Editing a nanobody against human sialoadhesin

The target is an Ig-like C2-type domain of human sialoadhesin: PKLSALLDMGQGHMALFICTVDSRPLALLALFHGEHLLATSLGPQVPSHGRFQAKAEANSLKLEVRELGLGDSGSYRCEATNVLGSSNTSLFFQVR

The starting nanobody, numbered sequentially like the target, is: EVQLVESGGRLVRTGGSLRLSCAASGLISDKDVSSWFRQAPGKEREVVADINSVTGTTWHADFVKGRFTISRDNAKNTVYLQMNSLKPEDTAVYYCARLGLDGNRFYGHWGQGTQVTVSS

Predicted structure:
Amino acid sequence: PKLSALLDMGQGHMALFICTVDSRPLALLALFHGEHLLATSLGPQVPSHGRFQAKAEANSLKLEVRELGLGDSGSYRCEATNVLGSSNTSLFFQVR
Amino acid sequence: EVQLVESGGRLVRTGGSLRLSCAASGLISDKDVSSWFRQAPGKEREVVADINSVTGTTWHADFVKGRFTISRDNAKNTVYLQMNSLKPEDTAVYYCARLGLDGNRFYGHWGQGTQVTVSS
């Protein structure tokens, strides 16, 4: 999978994490911050109101994090799993 | 324990149709990705079709596109493969698999397979 982050320094100070995969057969995606599972292709694992909004599509998982704080810094990992196996990718995200 | 049982495989003539079923027993979520695979003698197992029960997204391999259709009945927790315009090269053991979430991990389950034979 590929994981990217877009930072919006405007109103609300938010980040958009996008995980995508090119998988045959279809993969399920899971997005972690450290060891905490934030979202999956089968539904959110944190409350979807407030600071976190997640959307899953066929080959992507997008997570919007609003009201960024220093605690949102750290390693983010996207894991892609299908019936044949799994793989992951990480990036380090820093809130200033 | 979750068990997947395929059924519906049999001998059919070229050009015929067949519907395979994959029934789940045990306590299994209806939120998953379900797949059909096939394996012909002497060949590697290959993916035929997938369906995501949450998004409704389906995918079919090019070699069956337009001929096979995956579908799911959530009320019966059963996945189907409608097979039309069958060819001798479709002869294989067909397996269903389901990948679902259990806690923080995805878990996969496989059935035992059902034989499809397409005669000339």
């Amino acid at each position: 999978p590929k994981l990217s982050a877009l930072l919006d320094m405007g109103q609300g100070h938010m980040a958009l994490f996008i995980c995508t995969v090119d998988s045959r057969p279809l993969a399920l995606l899971a997005l972690f911050h450290g060891e905490h599972l934030l979202a999956t292709s089968l539904g959110p694992q944190v409350p979807s109101h407030g600071r976190f909004q997640a959307k899953a599509e066929a080959n992507s998982l997008k997570l919007e994090v609003r009201e960024l704080g220093l605690g949102d810094s750290g390693s983010y990992r996207c894991e892609a799993t299908n019936v044949l196996g799994s793989s992951n990718t990480s990036l380090f995200f820093q809130v200033r | 324990e979750v068990q997947l049982v395929e059924s519906g495989g049999r001998l059919v003539r070229t050009g015929g149709s067949l519907r395979l079923s994959c029934a789940a027993s045990g306590l299994i979520s209806d939120k998953d990705v379900s797949s059909w695979f096939r394996q012909a003698p002497g060949k590697e197992r290959e993916v035929v079709a997938d369906i995501n029960s949450v998004t409704g997204t389906t995918w079919h391999a090019d070699f069956v596109k337009g001929r096979f259709t995956i579908s799911r009945d959530n009320a019966k927790n059963t996945v189907y493969l409608q097979m039309n315009s069958l060819k001798p090269e479709d002869t294989a053991v067909y397996y269903c698999a389901r990948l679902g979430l259990d806690g923080n991990r995805f878990y996969g389950h496989w059935g035992q397979g059902t034989q499809v034979t397409v005669s000339s």

Every structure and binding effect here is a computed estimate, and none has been measured.

The first step edits binder serine 34 to threonine in CDR1 and arginine 105 to glycine in CDR3. Neither original residue touches the target consistently. Relative to the template, meaning the best design so far, the pair is predicted to disfavor complex formation and is dropped. The variant cannot be placed reliably on the target, and the contacts do not explain the loss.

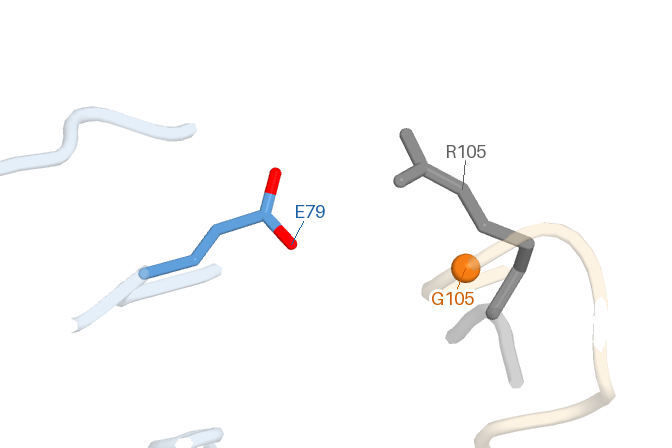
Binder arginine 105 to glycine is shown with target Glu79, with the old side chain gray, the new one orange and the target blue. Dashes in these pictures mark polar contacts in a single prediction; the text counts only contacts that most of the models share.

The next step changes binder lysine 31 to aspartate in CDR1, and leucine 99 to aspartate and phenylalanine 106 to isoleucine in CDR3. Lys31 grazes target Leu42, Leu99 rests on target Leu28, Thr81 and Asn82, and Phe106 covers target Leu28, Leu29, Thr40 and Thr81. Predicted affinity after these edits stands below that of the template. No dependable pose emerges. A charge beside target Leu28 could be costly, as could losing the ring.

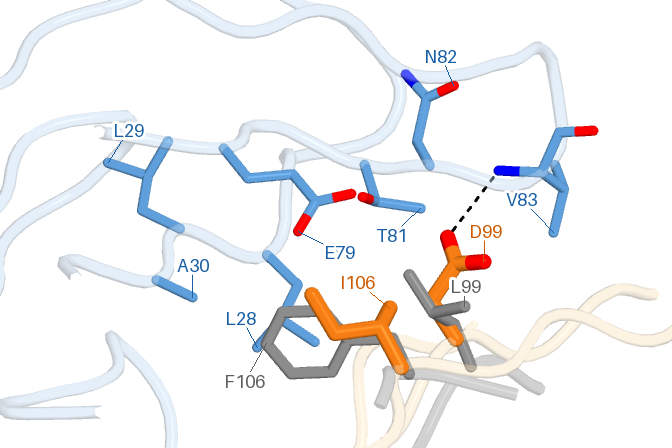
Binder phenylalanine 106 to isoleucine and leucine 99 to aspartate are shown with target Leu28, Leu29, Thr81 and Asn82.

Step three changes binder aspartate 50 to methionine in CDR2 and asparagine 104 to glutamate in CDR3. Asp50 lies against target Pro25 and Leu26 and hydrogen bonds to the Leu26 backbone, while Asn104 meets target Leu37. Following these edits, the binder is expected to bind far more weakly. Its placement is uncertain, but a methionine side chain cannot replace that hydrogen bond, which may contribute.

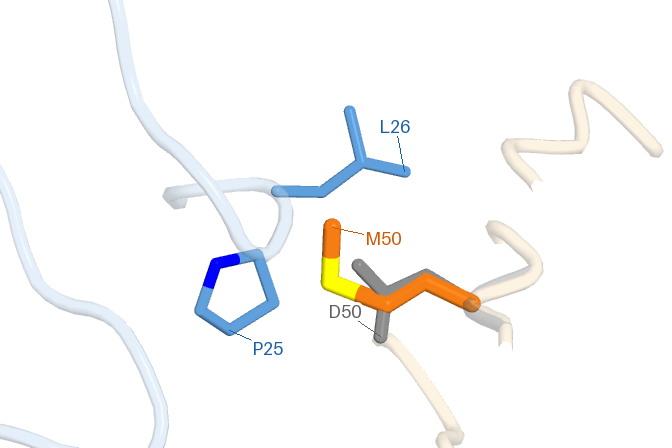
Binder aspartate 50 to methionine is overlaid on the template's pose beside target Pro25 and Leu26.

Step four changes binder serine 35 to glycine, tryptophan 59 to tyrosine, leucine 99 to isoleucine and glycine 100 to asparagine. Ser35 and Trp59 make no lasting contact, Leu99 sits on target Leu28, Thr81 and Asn82, and Gly100 brushes target Leu42. Relative to the template, the set is predicted to strongly disfavor complex formation. No clear pose results. A beta-branched residue next to a lost glycine might reshape CDR3, though no edit is isolated.

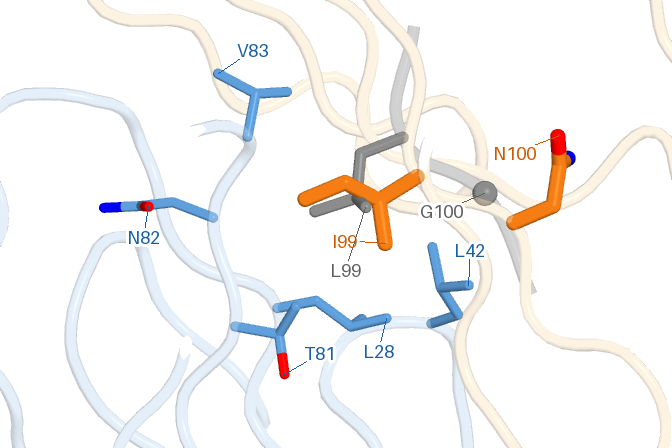
Binder leucine 99 to isoleucine and glycine 100 to asparagine appear with target Leu28, Leu42 and Thr81.

Step five changes binder aspartate 32 to tyrosine, valine 33 to serine, leucine 101 to threonine and phenylalanine 106 to isoleucine. Asp32 and Leu101 only skim the target around Leu42, whereas Val33 and Phe106 both press on its Leu28 patch. Computed affinity after these edits falls below that of the template, still the starting design. The new contacts are unresolved, but smaller or more polar side chains probably cover that oily patch less well.

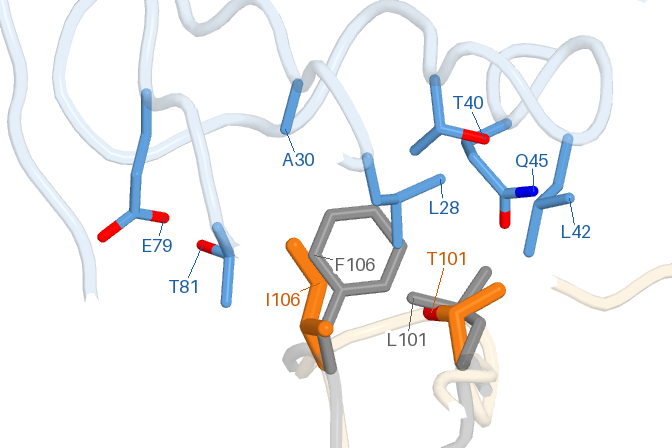
Binder phenylalanine 106 to isoleucine and leucine 101 to threonine appear with target Leu28, Thr40, Leu42 and Gln45.

Step six changes binder isoleucine 28 to valine, valine 33 to leucine and serine 34 to alanine, all in CDR1. Only Val33 touches the target steadily, at Leu26 and Leu28. Following these edits, the binder is predicted to bind about as strongly as before, so the template stays. Leu33 additionally reaches target Ala27 and Leu42, which suggests room for a larger aliphatic group without evident reward.

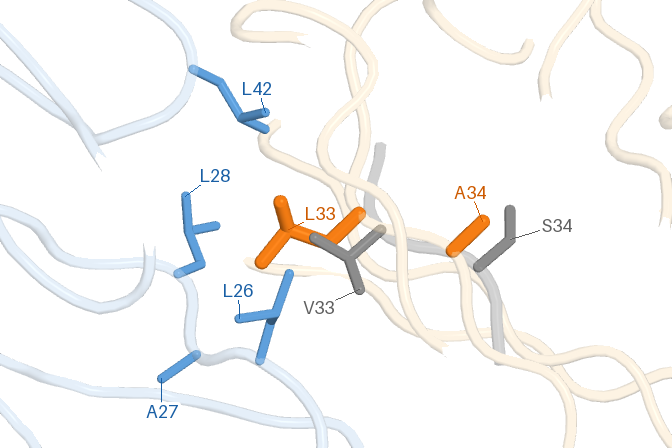
Binder valine 33 to leucine and serine 34 to alanine are shown with target Leu26, Ala27, Leu28 and Leu42.

Step seven changes binder aspartate 32 to tyrosine, leucine 101 to arginine and glycine 108 to serine. Asp32 grazes target Leu42, Leu101 lightly meets target Thr40, Leu42 and Gln45, and Gly108 has no regular partner. Relative to the template, these edits are predicted to favor complex formation, and all are carried forward.

Binder Arg101 lies along target Thr40 and Gln45 and hydrogen bonds to the latter. Binder Ser108 meets target Val83 and binder Trp110 gains target Leu84, while Tyr32 remains marginal. Arginine's long, polar-tipped side chain plausibly suits the target's glutamine better than leucine does, although the credit may be shared.

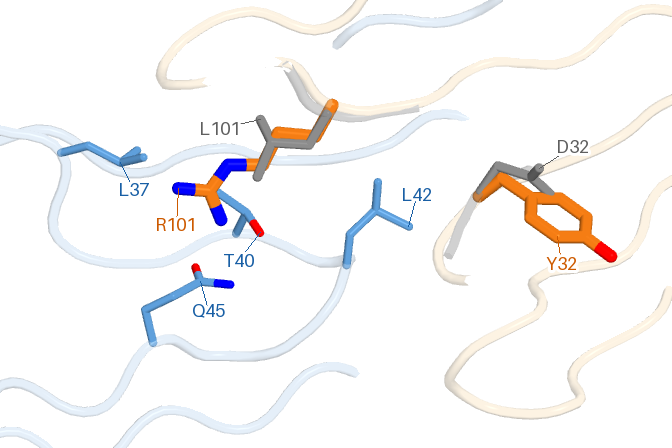
Binder leucine 101 to arginine and aspartate 32 to tyrosine are shown with target Leu37, Thr40, Leu42 and Gln45.

Step eight changes binder asparagine 52 to tyrosine in CDR2 and leucine 99 to valine. Asn52 hardly reaches target Leu26, Leu28 and Ser41, and Leu99 rests on target Leu28, Thr81 and Asn82. Predicted affinity after the pair stands above that of the template, and this variant replaces it.

Binder Tyr52 settles against target Leu28, Glu57 and Ala58 and hydrogen bonds to the backbone of target Ser41. Val99 keeps target Leu28 but trades Thr81 and Asn82 for Val83. The ring probably fills space that asparagine leaves open, though the edits are not tested separately.

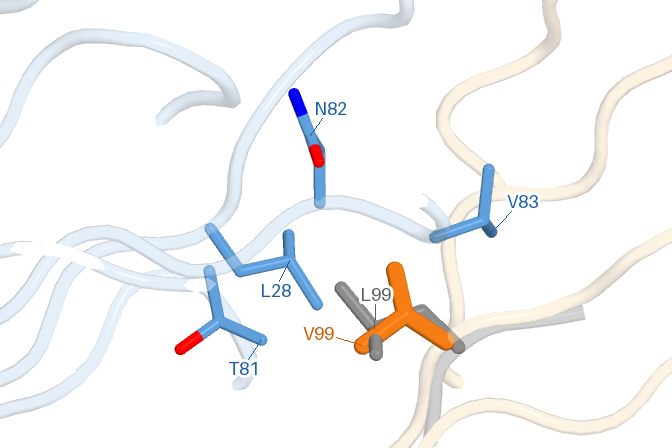
Binder leucine 99 to valine is shown with target Leu28, Thr81, Asn82 and Val83.

Step nine changes binder valine 99 to leucine, phenylalanine 106 to histidine, tyrosine 107 to lysine and serine 108 to glycine. Val99 touches target Leu28 and Val83, Phe106 now spans target Leu28 to Ala30, Thr40, Leu42 and Thr81, Tyr107 has no stable contact, and Ser108 meets target Val83. Following these edits, the binder is expected to bind more strongly, and it becomes the template.

Leu99 regains target Thr81 and Asn82 while keeping Val83, which Gly108 only brushes. His106 covers the same surface as phenylalanine, and Lys107 finds no steady partner. Nearby, binder Asn104 gains target Phe32, and binder Arg105 forms a salt bridge with target Glu79. The benefit may come from how CDR3 sits as a whole.

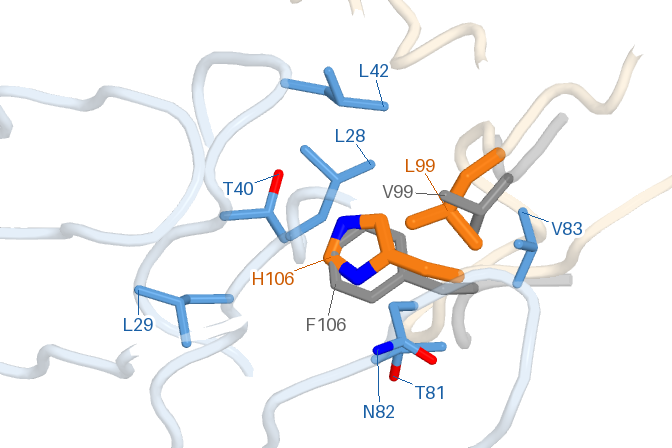
Binder phenylalanine 106 to histidine and valine 99 to leucine appear with target Leu28, Thr40, Thr81 and Val83.

Step ten changes binder asparagine 104 to leucine and histidine 106 to phenylalanine. Asn104 lies on target Phe32 and Leu37, and His106 on the surface around target Leu28 and Thr40. Relative to the template, the pair is predicted to leave complex formation roughly unaffected and is not kept. Leu104 retains only target Leu37, and Phe106 keeps the histidine's partners except target Ala30. Either flat ring seems to suit these strands.

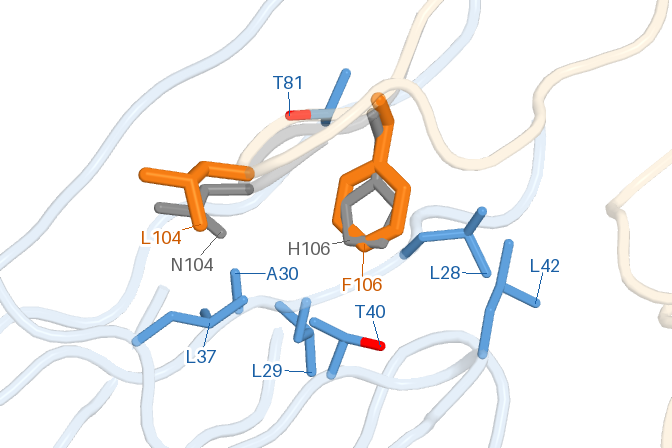
Binder histidine 106 to phenylalanine and asparagine 104 to leucine appear with target Leu28, Ala30, Leu37 and Thr40.

Step eleven changes binder tryptophan 59 to glutamine and arginine 101 to threonine. In this template Trp59 leans on target Arg24, and Arg101 hydrogen bonds to target Gln45. Modelled affinity after these edits stands below that of the template. Gln59 meets target Leu26, and Thr101 has no lasting contact. Binder Thr57 gains target Ala58, but binder Asp50 loses its backbone hydrogen bond and Asn104 leaves target Phe32 and Leu37, suggesting that the whole binder shifts.

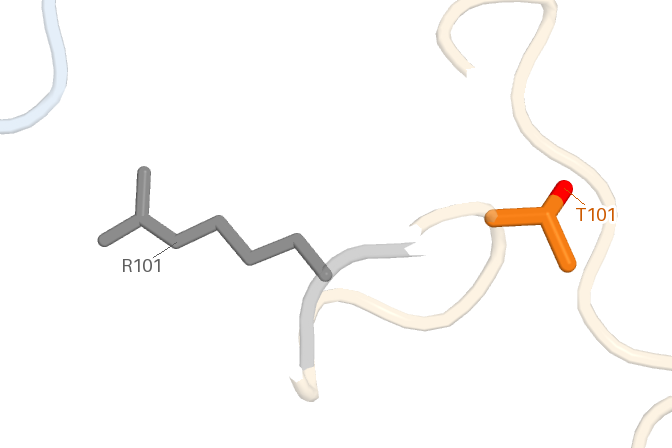
Binder arginine 101 to threonine is shown with the old binder laid onto the new pose and no target residue near enough to draw.

Step twelve changes binder isoleucine 28 to valine, valine 33 to alanine, tyrosine 52 to phenylalanine and leucine 99 to valine. Binder Ile28 has no steady partner, the others all touch target Leu28, and Tyr52 also bonds to the target's Ser41 backbone. Following these edits, the binder is predicted to bind about as strongly as before, and the template is retained.

Phe52 keeps the ring's packing and adds target Ser41 and Ala56, but lacks the hydrogen bond. Ala33 and Val99 hold target Leu28 with smaller footprints. The tyrosine hydroxyl may be dispensable, although a new salt bridge from binder Asp50 to target Arg24 and a hydrogen bond from binder Trp110 to the target's Val83 backbone could be compensating.

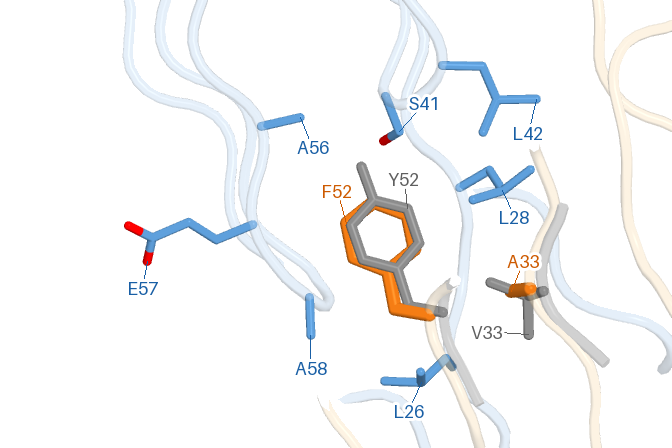
Binder tyrosine 52 to phenylalanine and valine 33 to alanine are shown with target Leu26, Leu28, Ser41 and Glu57.

Step thirteen changes binder tyrosine 52 to histidine and arginine 101 to histidine. Tyr52 sits among target Leu28, Ser41, Glu57 and Ala58, and Arg101 bonds to target Gln45. Relative to the template, the pair is predicted to strongly disfavor complex formation. His52 keeps only target Ala58, His101 has no regular contact, and binder Asn104 loses its packing. New contacts, including a hydrogen bond from binder His106 to target Glu79, do not offset this. Histidine may be too short at either edited site.

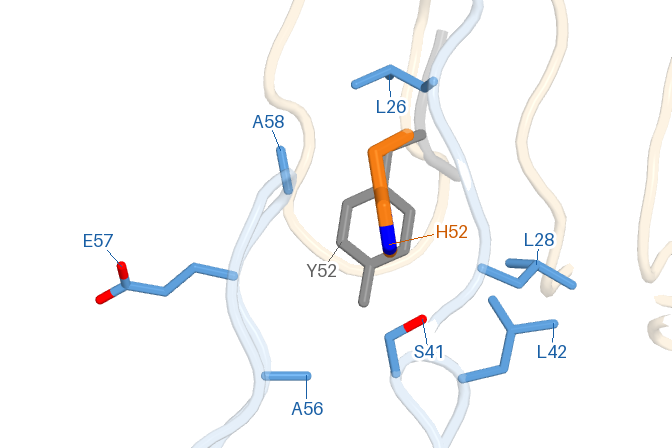
Binder tyrosine 52 to histidine is shown with target Leu28, Ser41, Glu57 and Ala58.

Step fourteen changes binder aspartate 50 to alanine, glycine 100 to serine and arginine 101 to leucine. Asp50 bonds to the target's Leu26 backbone, Gly100 skims target Leu42, and Arg101 bonds to target Gln45. Predicted affinity after these edits stands far below that of the template. No trustworthy pose is found. Neither alanine nor leucine can make a side-chain hydrogen bond, a likely part of the cost.

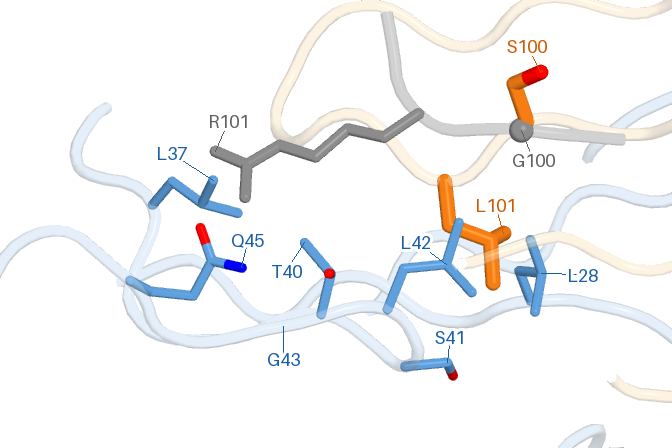
Binder arginine 101 to leucine and glycine 100 to serine are overlaid on the template's pose near target Thr40, Leu42 and Gln45.

Step fifteen changes binder tyrosine 52 to leucine, leucine 99 to valine and arginine 101 to leucine. Tyr52 and Leu99 both press on target Leu28, and Arg101 reaches target Gln45. Following these edits, the binder is expected to bind much more weakly. Leu52 merely brushes target Leu26 and Ala58, Leu101 grazes target Leu42, and Val99 holds target Leu28 and Val83. Since Val99 is tolerated in earlier steps, the new leucines are the likelier cause.

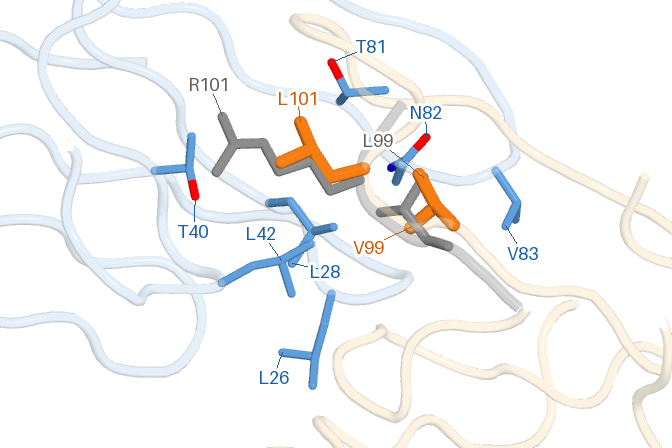
Binder leucine 99 to valine and arginine 101 to leucine appear with target Leu28, Leu42, Thr81 and Val83.

Step sixteen changes binder lysine 31 to methionine, aspartate 50 to glutamine, alanine 97 to methionine and arginine 101 to tyrosine. On the target, Lys31 now rests against Leu42, Asp50 against Pro25 and Leu26, and Ala97 against Val83, while Arg101 bonds to Gln45. Relative to the template, the set is computed to strongly disfavor complex formation. The binding geometry is unclear, so disrupted hydrogen bonds and crowding at target Val83 remain possibilities only.

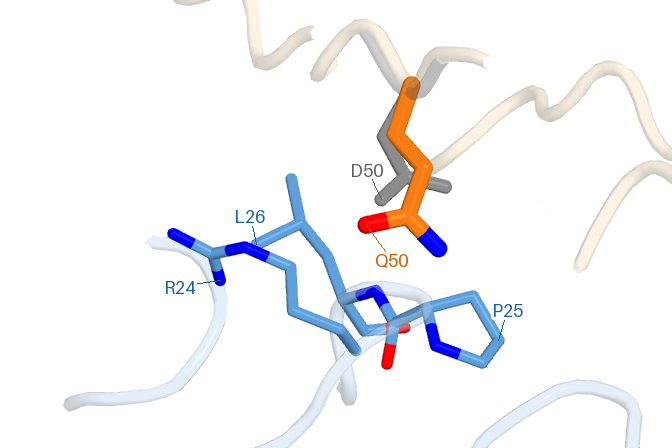
Binder aspartate 50 to glutamine is overlaid on the template's pose beside target Arg24, Pro25 and Leu26.

Step seventeen changes binder tyrosine 52 to leucine and glycine 108 to phenylalanine. Tyr52 lies among target Leu28, Ser41, Glu57 and Ala58, and Gly108 just reaches target Val83. Predicted affinity after the pair lies far below that of the template. The variant has no reliable pose. Leucine probably cannot replace the ring even with binder Arg101 present, though added bulk at position 108 may also interfere.

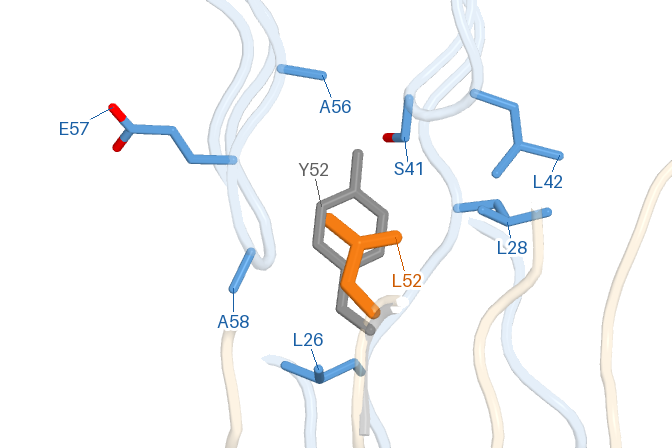
Binder tyrosine 52 to leucine is shown with target Leu28, Ser41, Glu57 and Ala58.

Step eighteen changes binder valine 33 to isoleucine, tryptophan 59 to aspartate and histidine 106 to glycine. Val33 touches target Leu26 and Leu28, Trp59 meets target Arg24, and His106 covers the target strands around Leu28. Following these edits, the binder is predicted to bind more weakly. Ile33 adds target Ala27 and Asp59 forms a salt bridge with target Arg24, but Gly106 only grazes target Thr81. Binder Tyr52 and Asn104 also lose packing. The missing ring plausibly outweighs the new charge pair.

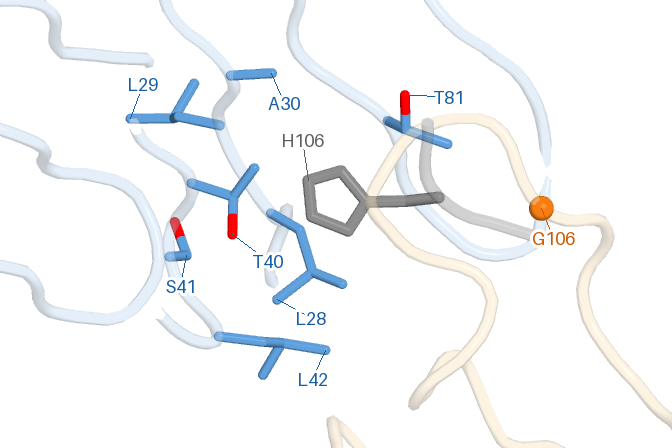
Binder histidine 106 to glycine is shown with target Leu28, Leu29, Ala30, Thr40 and Thr81.

Step nineteen changes binder tyrosine 52 to asparagine, glycine 100 to proline, arginine 101 to alanine and asparagine 104 to proline. Tyr52 and Arg101 bond to target Ser41 and Gln45 respectively, Gly100 skims target Leu42, and Asn104 lies on target Phe32 and Leu37. Computed affinity after these edits stands far below that of the template. Asn52 makes only glancing contact, Ala101 meets target Leu42, and neither proline engages steadily. Binder His106 also loses target Leu28 and Leu29, so a distorted CDR3 may compound the lost side chains.

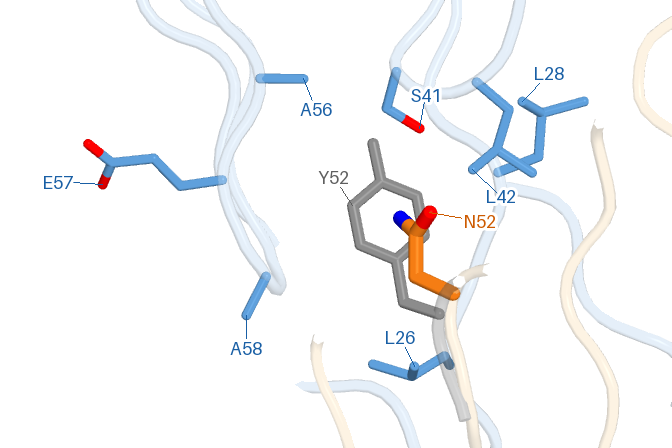
Binder tyrosine 52 to asparagine is shown with target Leu26, Leu28, Ser41 and Leu42.

The best design overall is the template from step nine: EVQLVESGGRLVRTGGSLRLSCAASGLISDKYVSSWFRQAPGKEREVVADIYSVTGTTWHADFVKGRFTISRDNAKNTVYLQMNSLKPEDTAVYYCARLGRDGNRHKGHWGQGTQVTVSS

It carries aspartate 32 to tyrosine, asparagine 52 to tyrosine, leucine 101 to arginine, phenylalanine 106 to histidine and tyrosine 107 to lysine. It is predicted to bind far better than the start, with moderate confidence in the modelled interface.

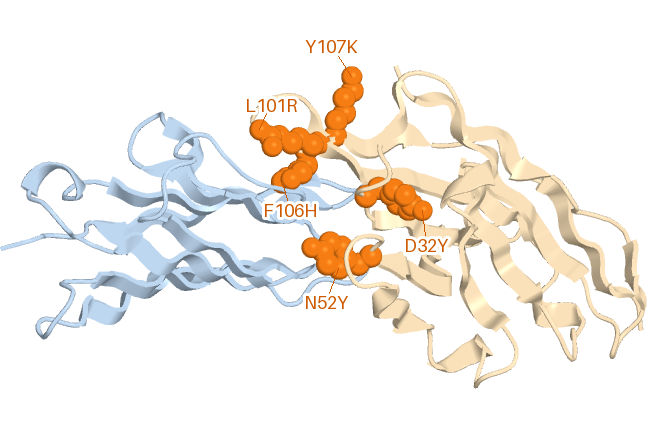
The final complex shows the target in pale blue and the binder in pale orange, with side chains that differ from the start as orange spheres.

The predictions favor a binder that covers the hydrophobic surface around target Leu28. That means tyrosine or phenylalanine at binder position 52, histidine or phenylalanine at 106, leucine or valine at 99, and a small to medium aliphatic residue at 33. Binder Phe37, Val47, Ala97 and Trp110 together extend the packing over target Pro25, Val83 and Leu84.

Around this core, the predictions favor polar side chains that reach particular partners: binder Asp50 for the target's Leu26 backbone, Arg101 for target Gln45, and Arg105 for target Glu79. Because the edits come in groups, each preference is an inference. On that footing, the predictions argue against replacing binder Asp50 or Arg101, putting leucine, histidine or asparagine at 52, removing the ring at 106, placing a charge at 99, or giving up the flexible Gly100.